# A minibinder against a Stage 0 sporulation protein A homolog

A threonine on a target helix was the most distinctive residue of this site. Its small side chain, part hydroxyl and part methyl, can serve polar and nonpolar partners alike. The target was the Stage 0 sporulation protein A homolog from Anaerostipes, and the binder was a 91-residue miniprotein. Nothing here was measured: all structures and binding effects were computational predictions.

Target sequence: MYTIMVIDDDESIGNMEQEVLESKGYLVQRAFSGTEALLLLQQKRPVLILLDLMLPGMSGEKLLPQIRGIPIIVVSAKTDADSKVNLLLGGAVDYLTKPFDTKELLARINIRLRESMRTTEFSIYNYGELNIDETSRKVSLEEKTVILTRTEFAIFKLLVQNPGQVIAKSVLLDRISLDTPDCTENSLKTHISHLRGKLREISGKEYVESAGYKIVD

Starting binder: SRIAQRIVILFKFLPDAPISDEDLNAFINGIKPDGIIDKNATFTKEQMEKIYKALERMLKEFEKSDDEFKQYIAYDLKLLLKELKEEIKNA

Backbone model:
């Protein structure tokens, strides 16, 4: 069963979106601010995000580039062409103007879910200058290549999906537990040390910070 | 219950939260490992008062920080404290 995240501080609009989505068999996860959304995304990744731009504190425009690997449909009252272009260039896959037709919302969700599923079948992607092949767990920079272990890649993938965020140790252990059931707190430090070293070997940079487990550009 | 869910997200997943493991364990009953609580779960008035004091301490720390993310959390904390104060008053 697919989970869709609705990021909107307006309770009435969020409730309506939730009811419509649940009527079609989606699970719905609500976030009422950008920081709340980022914290929740560390736990469970939805298949699609509906994002309102007018959020308290961290705006939707600020939030948008911090979410990778999940299709985002912006739902906003803003209508000008420059806003639409900037959001699409910033990584949104679609834009829906409030007020909206619920049939149109559902249609756009279906289209972008199908497109996202085709895209994730291609397991090759980039993080900055790093080229990442998920199938072989290979990370490349120009001609230099390193192969990550299952555990190292699980950690790397989680960090890359949450760029610039400090990820709590308990979150790391929980998220990688299926891939590495034997991973303990002590062995986590060893795996991160090896990951850091492998990324340094191909890049000469420290991509992974030690405290709080964060990836930088 | 929306308030409760937001509080749990902050305490469980924010890595620099100035909350002791003791205080967090007092709030854990009914909290799933992924940080989601049952929709019917509630906090007692006494729990809400303890939570309020913990959130105030967190706000004080984060308001002083140079870190942009902590400043956004501080904004959220101000709104949450206001809402929680009303819940305590009505409990």
């Amino acid at each position: 069963m697919y989970t869709i995240m609705v990021i909107d501080d307006d309770e009435s609009i969020g409730n309506m979106e939730q009811e419509v989505l649940e009527s079609k068999g989606y699970l719905v996860q609500r976030a009422f601010s950008g920081t709340e959304a980022l914290l929740l995304l560390q736990q469970k990744r939805p298949v699609l995000i509906l994002l309102d731009l007018m959020l308290p504190g961290m705006s939707g425009e600020k939030l948008l580039p911090q979410i990778r690997g999940i299709p985002i449909i912006v739902v906003s009252a803003k209508t000008d062409a420059d806003s639409k272009v900037n959001l699409l260039l910033g990584g949104a896959v679609d834009y829906l103007t409030k007020p909206f037709d619920t049939k149109e919302l559902l249609a756009r969700i279906n289209i972008r879910l199908r497109e996202s599923m085709r895209t994730t079948e291609f397991s090759i992607y980039n993080y900055g200058e790093l080229n990442i092949d998920e199938t072989s767990r290979k990370v490349s920079l120009e001609e230099k290549t390193v192969i990550l272990t299952r555990t190292e890649f699980a950690i790397f993938k989680l960090l890359v999906q949450n760029p610039g965020q400090v990820i709590a140790k308990s979150v790391l252990l929980d998220r990688i537990s299926l891939d590495t059931p034997d991973c303990t707190e002590n062995s986590l430090k060893t795996h991160i040390s090896h990951l850091r070293g492998k990324l340094r070997e191909i890049s000469g940079k420290e991509y992974v910070e030690s405290a709080g487990y964060k990836i930088v550009d | 219950s929306r308030i409760a869910q937001r509080i749990v997200i902050l305490f469980k997943f924010l890595p620099d939260a100035p909350i002791s493991d003791e205080d967090l364990n007092a709030f854990i009953n009914g909290i799933k490992p992924d940080g989601i609580i049952d929709k019917n779960a509630t906090f007692t008035k006494e729990q809400m008062e303890k939570i309020y004091k913990a959130l105030e301490r967190m706000l004080k720390e984060f308001e002083k920080s140079d870190d942009e993310f902590k400043q956004y959390i501080a904004y959220d904390l101000k709104l949450l404290l206001k809402e929680l104060k009303e819940e305590i008053k009505n409990a």

The threonine was target T35. From binder helix 4, F69, Y72 and I73 packed around it, while D76 hydrogen-bonded to it and to target S33. Binder helix 1 lay across target F32, E36, L39, L40 and Q43. Each trial applied one or more swaps to the baseline, the best design up to that point.

## Trial 1: R6→E, L10→V and F69→A

Modeling suggested that R6→E, L10→V and F69→A together greatly loosened binding. In binder helix 1, R6 had formed a salt bridge with target E36, and L10 had grazed target L39. Binder F69 had covered target T35, L38 and L39. The variant could not be placed reliably. Charge repulsion and the missing ring were plausible causes, but their effects could not be separated.

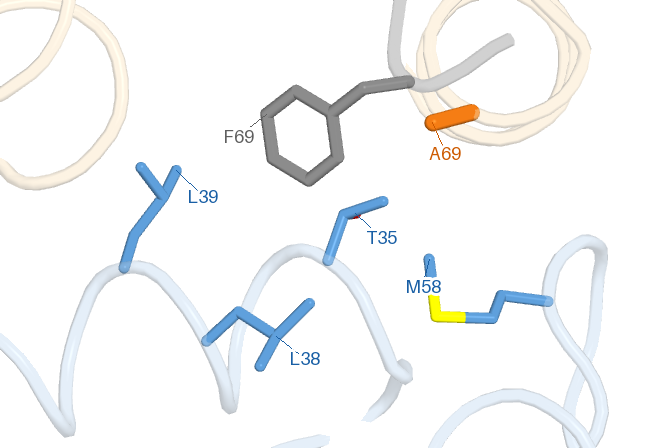
F69→A near target T35, L38, L39 and M58, with the variant laid onto the earlier pose, the old side chain gray, the new one orange and target residues blue. These views use one predicted model apiece and draw its polar contacts as dashes; the discussion ignores those that don't recur across predictions.

## Trial 2: Y72→Q

With Y72→Q, the binder was predicted to hold the target less firmly. The tyrosine had spread over target T35, G57, M58 and K62. No dependable pose emerged for the variant, but a narrow, flexible amide was probably a poor substitute for the broad ring.

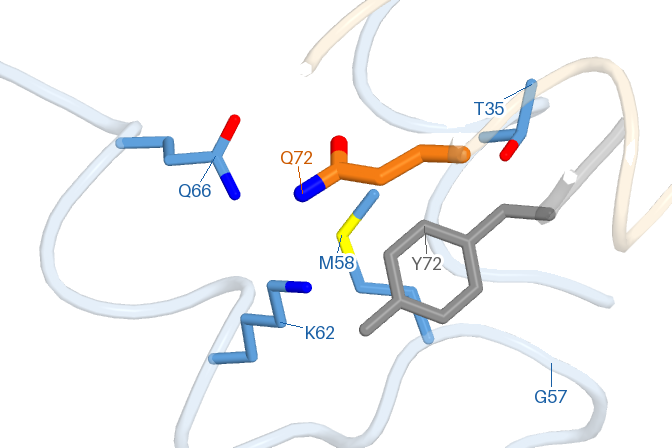
Y72→Q beside target T35, G57, M58 and K62.

## Trial 3: R2→K, F13→Y and L24→A

Incorporating R2→K, F13→Y and L24→A boosted predicted affinity, and this design became the baseline. In helix 1, binder R2 had rested on target F32. Lysine kept that contact, reached target E11, and formed a salt bridge and a backbone hydrogen bond with target D9. Binder Y13 kept the phenylalanine's contact with target Q43 and added L40.

Position 24, in binder helix 2, had no lasting contact either way, and binder P15 lost target V166. The added helix 1 contacts may have helped, but no single swap could be credited.

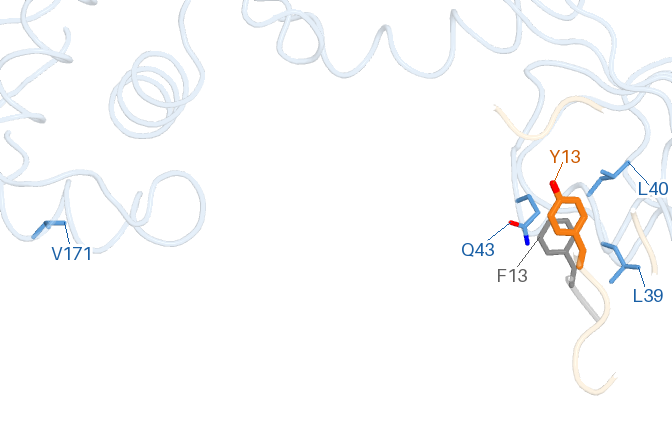
F13→Y beside target L39, L40, Q43 and V171.

## Trial 4: K2→R, K70→Q and I73→M

The computed effect of K2→R, K70→Q and I73→M on binding was unfavorable. Arginine gave up target D9 for a salt bridge with target E11. In binder helix 4, position 70 stayed out of steady contact, and methionine met target T35 as isoleucine had. Binder L14 also lost target L39. The cost could not be assigned to one swap.

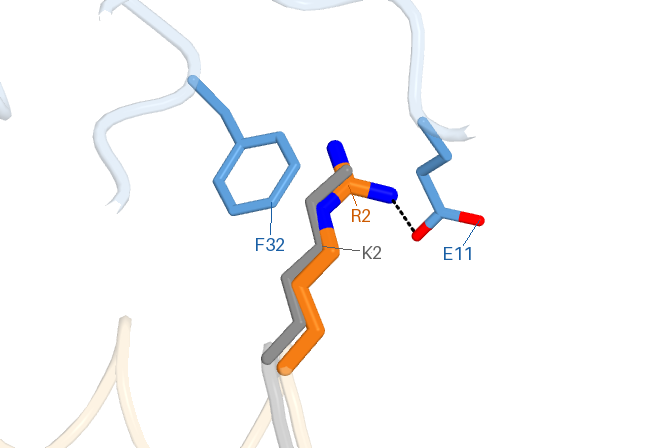
K2→R near target E11 and F32, with the old binder laid onto the new pose.

## Trial 5: P15→W

With P15→W in place, the modeled binder engaged the target less well than the baseline did. The loop proline had brushed target L39, whereas tryptophan found no stable partner and the pose shifted. Some contacts formed, including binder K2 with target E11 as a salt bridge, but binder Y13 left target Q43 and binder L14 left target L39. Proline's rigidity may have helped position the loop.

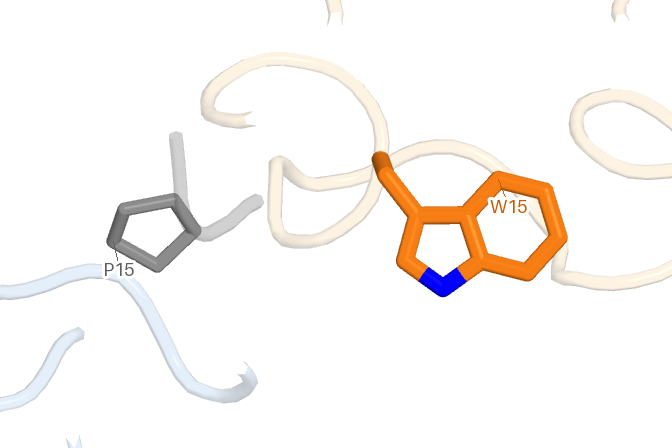
P15→W with the old binder laid onto the new pose and no target residue close enough to draw.

## Trial 6: Y72→E

The computed verdict on Y72→E was worsened binding. Glutamate formed a salt bridge with target K62, where tyrosine had made a hydrogen bond. It also stayed against target M58 and bonded to its backbone, but lost target T35 and G57. Complementary charge apparently did not repay the loss of aromatic packing.

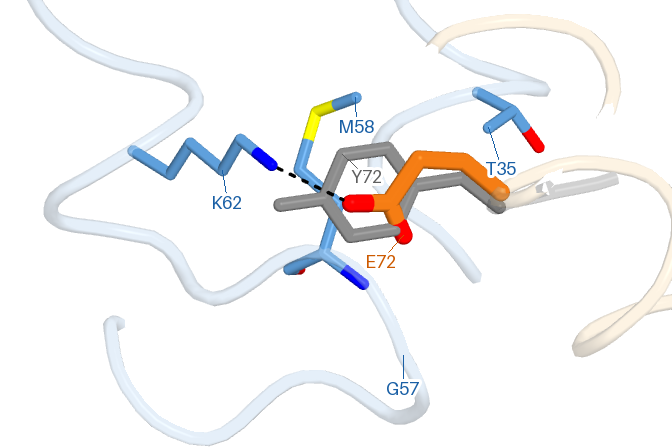
Y72→E beside target T35, G57, M58 and K62.

## Trial 7: Y13→Q

The modeled complex suggested that Y13→Q loosened binding. Tyrosine had lain against target L40 and Q43. Glutamine instead met target L39, which binder L14 no longer touched. New contacts elsewhere, including a salt bridge from binder D67 to target K214, did not compensate. A ring seemed better suited to this partly nonpolar helix face.

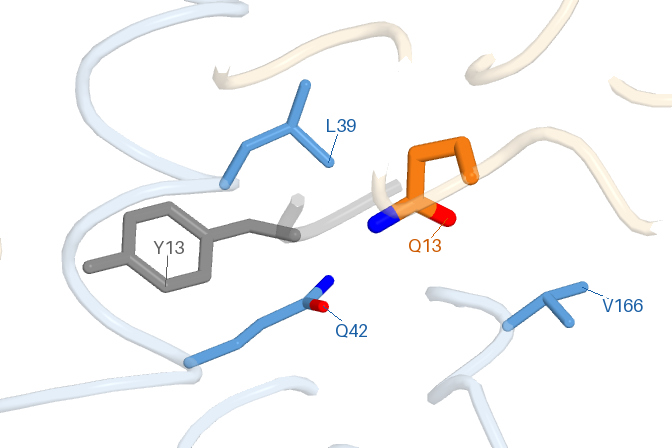
Y13→Q near target L39, Q42 and V166, with the old binder laid onto the new pose.

## Trial 8: K2→R, N25→K and F27→Y

With K2→R, N25→K and F27→Y, the binder was predicted to hold the target about as firmly, so the baseline stayed. Arginine retained target F32 but lost D9 and E11. The two positions in binder helix 2 made no lasting contact before or after. Unless those swaps masked a cost, the lysine's extra contacts were worth little.

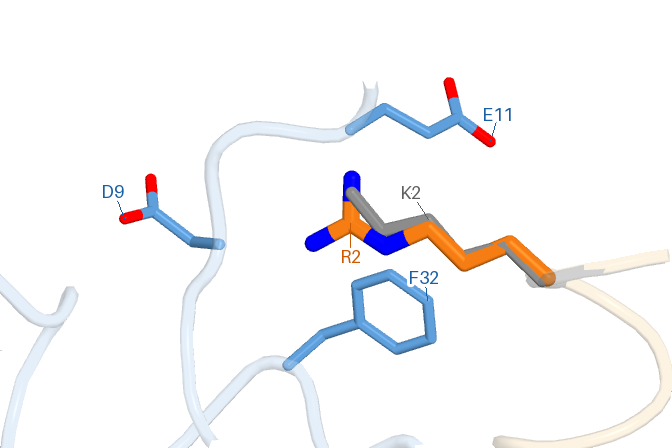
K2→R near target D9, E11 and F32, with the old binder laid onto the new pose.

## Trial 9: I28→T

Incorporating I28→T raised predicted affinity, and the swap was carried forward. Neither side chain at this helix 2 position made steady contact with the target. Elsewhere, binder G35 gained a backbone-to-backbone hydrogen bond with target R30, binder I37 settled against the same arginine, and binder P15 regained target V166. The smaller, more polar threonine may have acted indirectly, letting a binder loop approach the target strand.

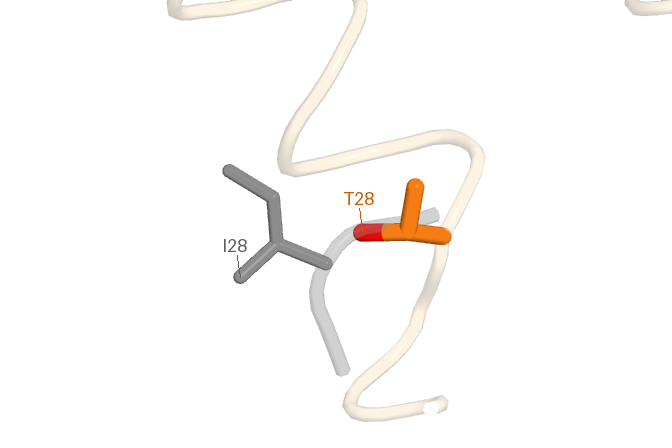
I28→T with the old binder laid onto the new pose and no target residue near enough to show.

## Trial 10: I73→L

The predicted effect of I73→L on binding was unfavorable. Both isomers packed against target T35 from helix 4, so the contacts did not explain the loss. The position of the side chain's branch may have mattered to the fit.

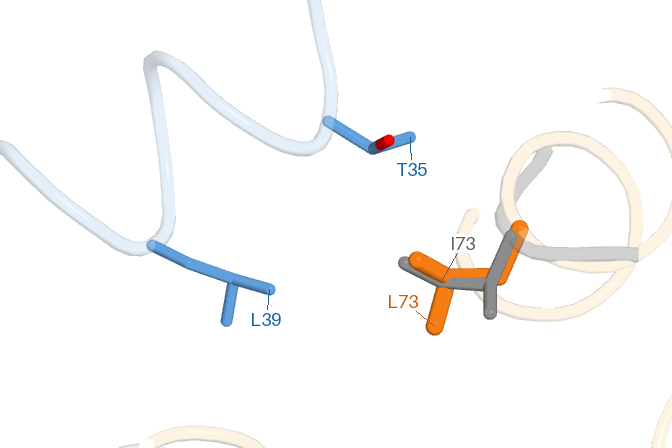
I73→L beside target T35 and L39.

## Trial 11: I73→M

With I73→M in place, predicted engagement was worse than the baseline's. Contact with target T35 again persisted, leaving no obvious cause. Leucine and methionine both lack isoleucine's β-branch, which suggested that shape mattered beyond hydrophobicity. This swap might also have contributed to the loss in trial 4.

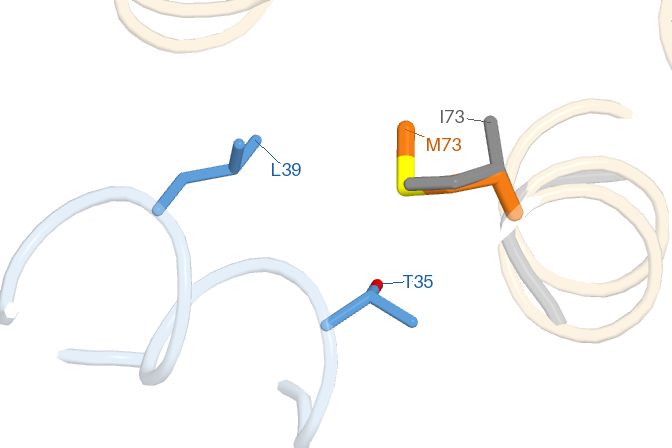
I73→M beside target T35 and L39.

## Trial 12: F69→L

For F69→L, the modeled verdict was weaker binding. From helix 4, phenylalanine had spanned target T35, L38 and L39, while leucine reached only T35. The ring's reach was probably needed to cover the target's nonpolar leucines.

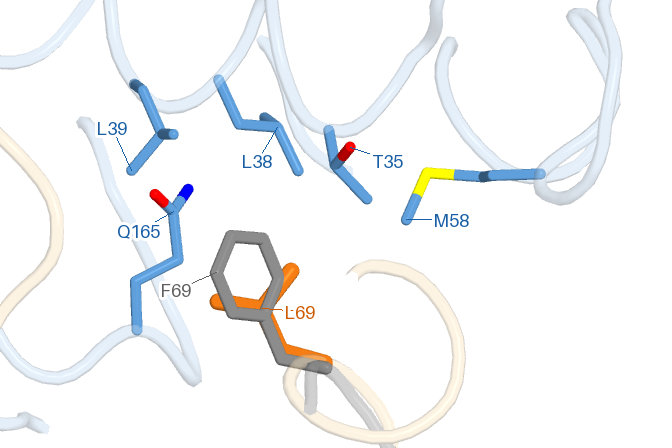
F69→L beside target T35, L38, L39 and M58.

## Trial 13: Q5→A, I9→L and F69→I

The modeled complex suggested that Q5→A, I9→L and F69→I loosened binding sharply. In helix 1, alanine removed the glutamine's hydrogen bonds to target E36 and the R30 backbone, while binder L9 kept the isoleucine's contacts with target E36, L39 and L40. Binder I69 left the ring's patch and only skimmed target M58. Binder Y72 gained a hydrogen bond to target K62. Trial 12 made the lost ring a likely contributor, though its share was unknown.

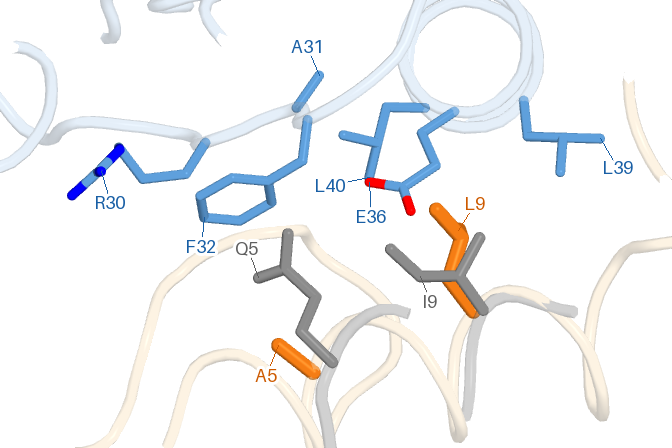
I9→L and Q5→A near target R30, F32, E36, L39 and L40.

## Trial 14: L80→I

With L80→I, the binder was predicted to hold the target more firmly, and this became the baseline. Neither residue at this helix 4 position touched the target consistently, so contacts did not explain the gain. Altered packing within the binder was one possibility.

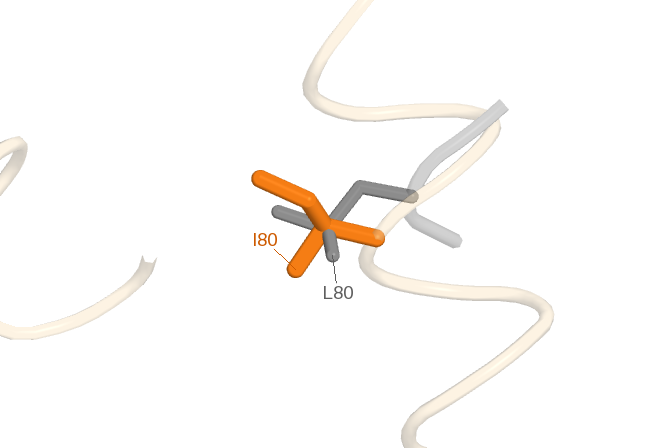
L80→I, with no target residue close enough to draw.

## Trial 15: I9→N, E68→D and Y72→N

Incorporating I9→N, E68→D and Y72→N greatly reduced predicted affinity. Binder N9 gained hydrogen bonds to target E36 and the R30 backbone but lost target L39. In helix 4, the shorter D68 lost the salt bridge to target K62, and N72 kept only target T35 among the tyrosine's partners.

Binder K2 regained target D9, but binder loop residues D34, G35 and I36 let go of target Q29, R30 and L27, respectively. As in trial 6, new polar bonds seemed unable to replace lost packing, although no swap was isolated here.

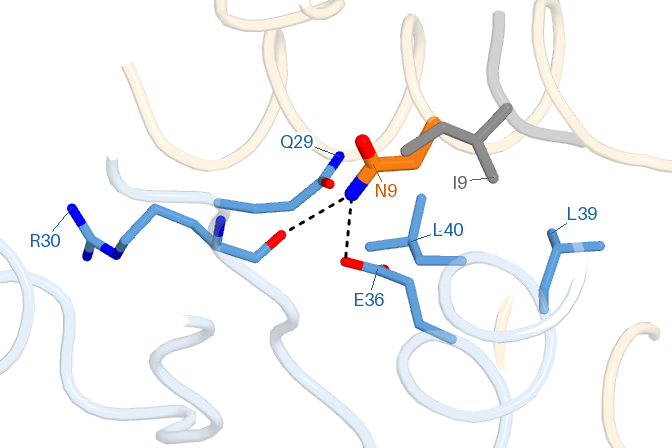
I9→N near target R30, E36, L39 and L40.

## Trial 16: I36→M, F69→I and L79→K

The computed effect of I36→M, F69→I and L79→K on binding was strongly unfavorable. Binder loop position 36 moved from target L27 to Q29, and its neighbors lost their hold on that strand. Binder I69 made only glancing contacts where the ring had covered target T35 and L39. Position 79, in binder helix 4, just grazed target P56 either way. Both ring and loop losses may have mattered, despite added helix 1 contacts.

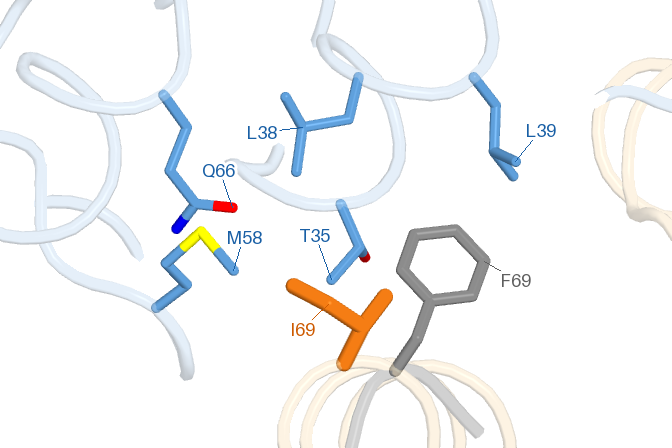
F69→I near target T35, L38, L39, M58 and Q66.

## Trial 17: K2→R, L14→G and G35→D

With K2→R, L14→G and G35→D in place, modeled engagement fell below the baseline's. Arginine matched lysine's packing against target E11 and F32. In the binder's loops, G14 kept only a trace of leucine's contact with target L39, and D35 lost glycine's backbone bond to target R30. Binder D34 and I36 also left the strand, while binder Q5 gained hydrogen bonds. Glycine at 35 may have allowed a backbone shape that aspartate disfavored, but this was not tested alone.

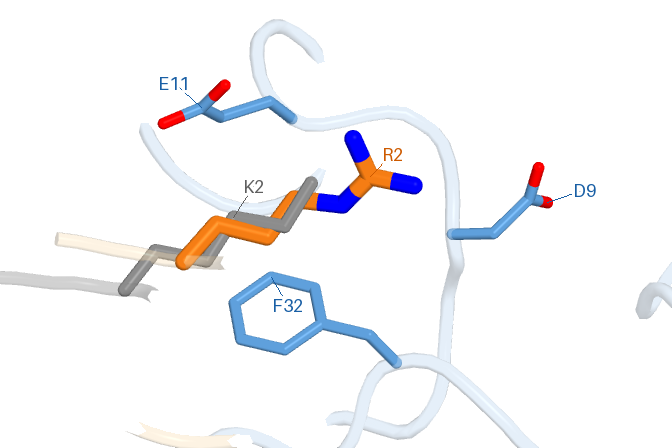
K2→R near target D9, E11 and F32.

## Trial 18: E68→P

The computed verdict on E68→P was roughly steady binding, and the baseline was kept. Proline removed this helix 4 salt bridge to target K62 and made no lasting contact of its own. The charge pair apparently contributed little, as is common where water competes for both partners.

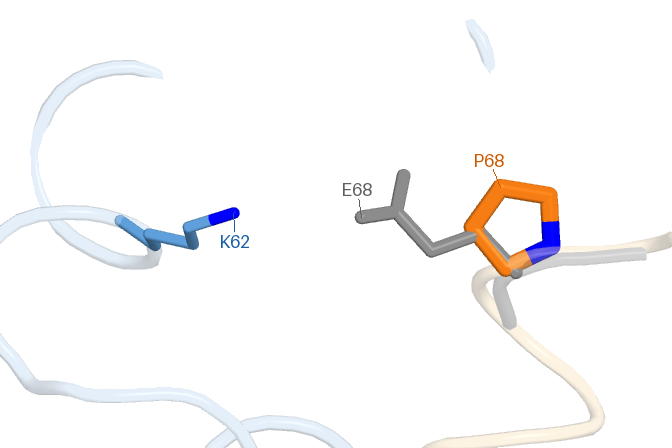
E68→P near target K62.

## The resulting design

The best design came from trial 14 and carried R2→K, F13→Y, L24→A, I28→T and L80→I. Its predicted binding was far better than the starting binder's, and its interface was modeled with confidence.

Final binder: SKIAQRIVILFKYLPDAPISDEDANAFTNGIKPDGIIDKNATFTKEQMEKIYKALERMLKEFEKSDDEFKQYIAYDLKLILKELKEEIKNA

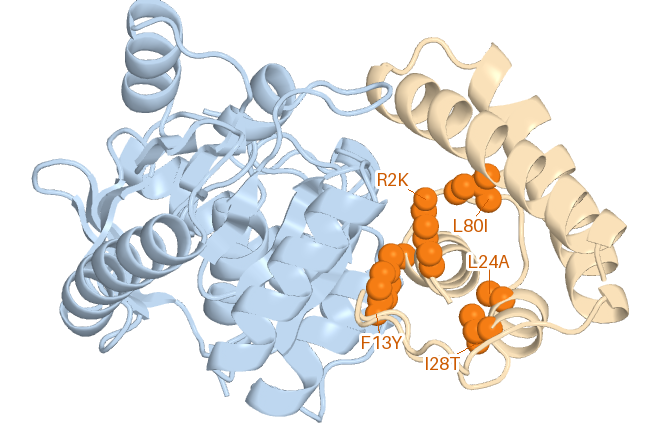
The whole final complex, with the target pale blue, the binder pale orange and side chains that differ from the start as orange spheres.

## What this target wants from a binder

The predictions favored close packing around target T35. That meant an aromatic ring at binder 69 reaching target L39, another at binder 72 spanning target G57, M58 and K62, and isoleucine at binder 73. Binder Y75 against target P56 and G57, and binder D76 bonded to target S33 and T35, completed this patch but were never varied.

Along the target helix, the predictions favored a ring at binder 13 and proline over tryptophan at binder 15. The best design also kept nonpolar I9 and L14 against target L39, and R6 paired with target E36, though these were changed only in combinations. Its loop from D34 to I37 lay along the target strand, and its T28 and I80 helped without steady contacts of their own.

The predictions disfavored trading the interface rings for smaller or polar side chains, even when new polar bonds formed, and disfavored combinations that detached the loop. The charge pairs made by binder positions 2 and 68 appeared more dispensable than a well-fitted nonpolar surface.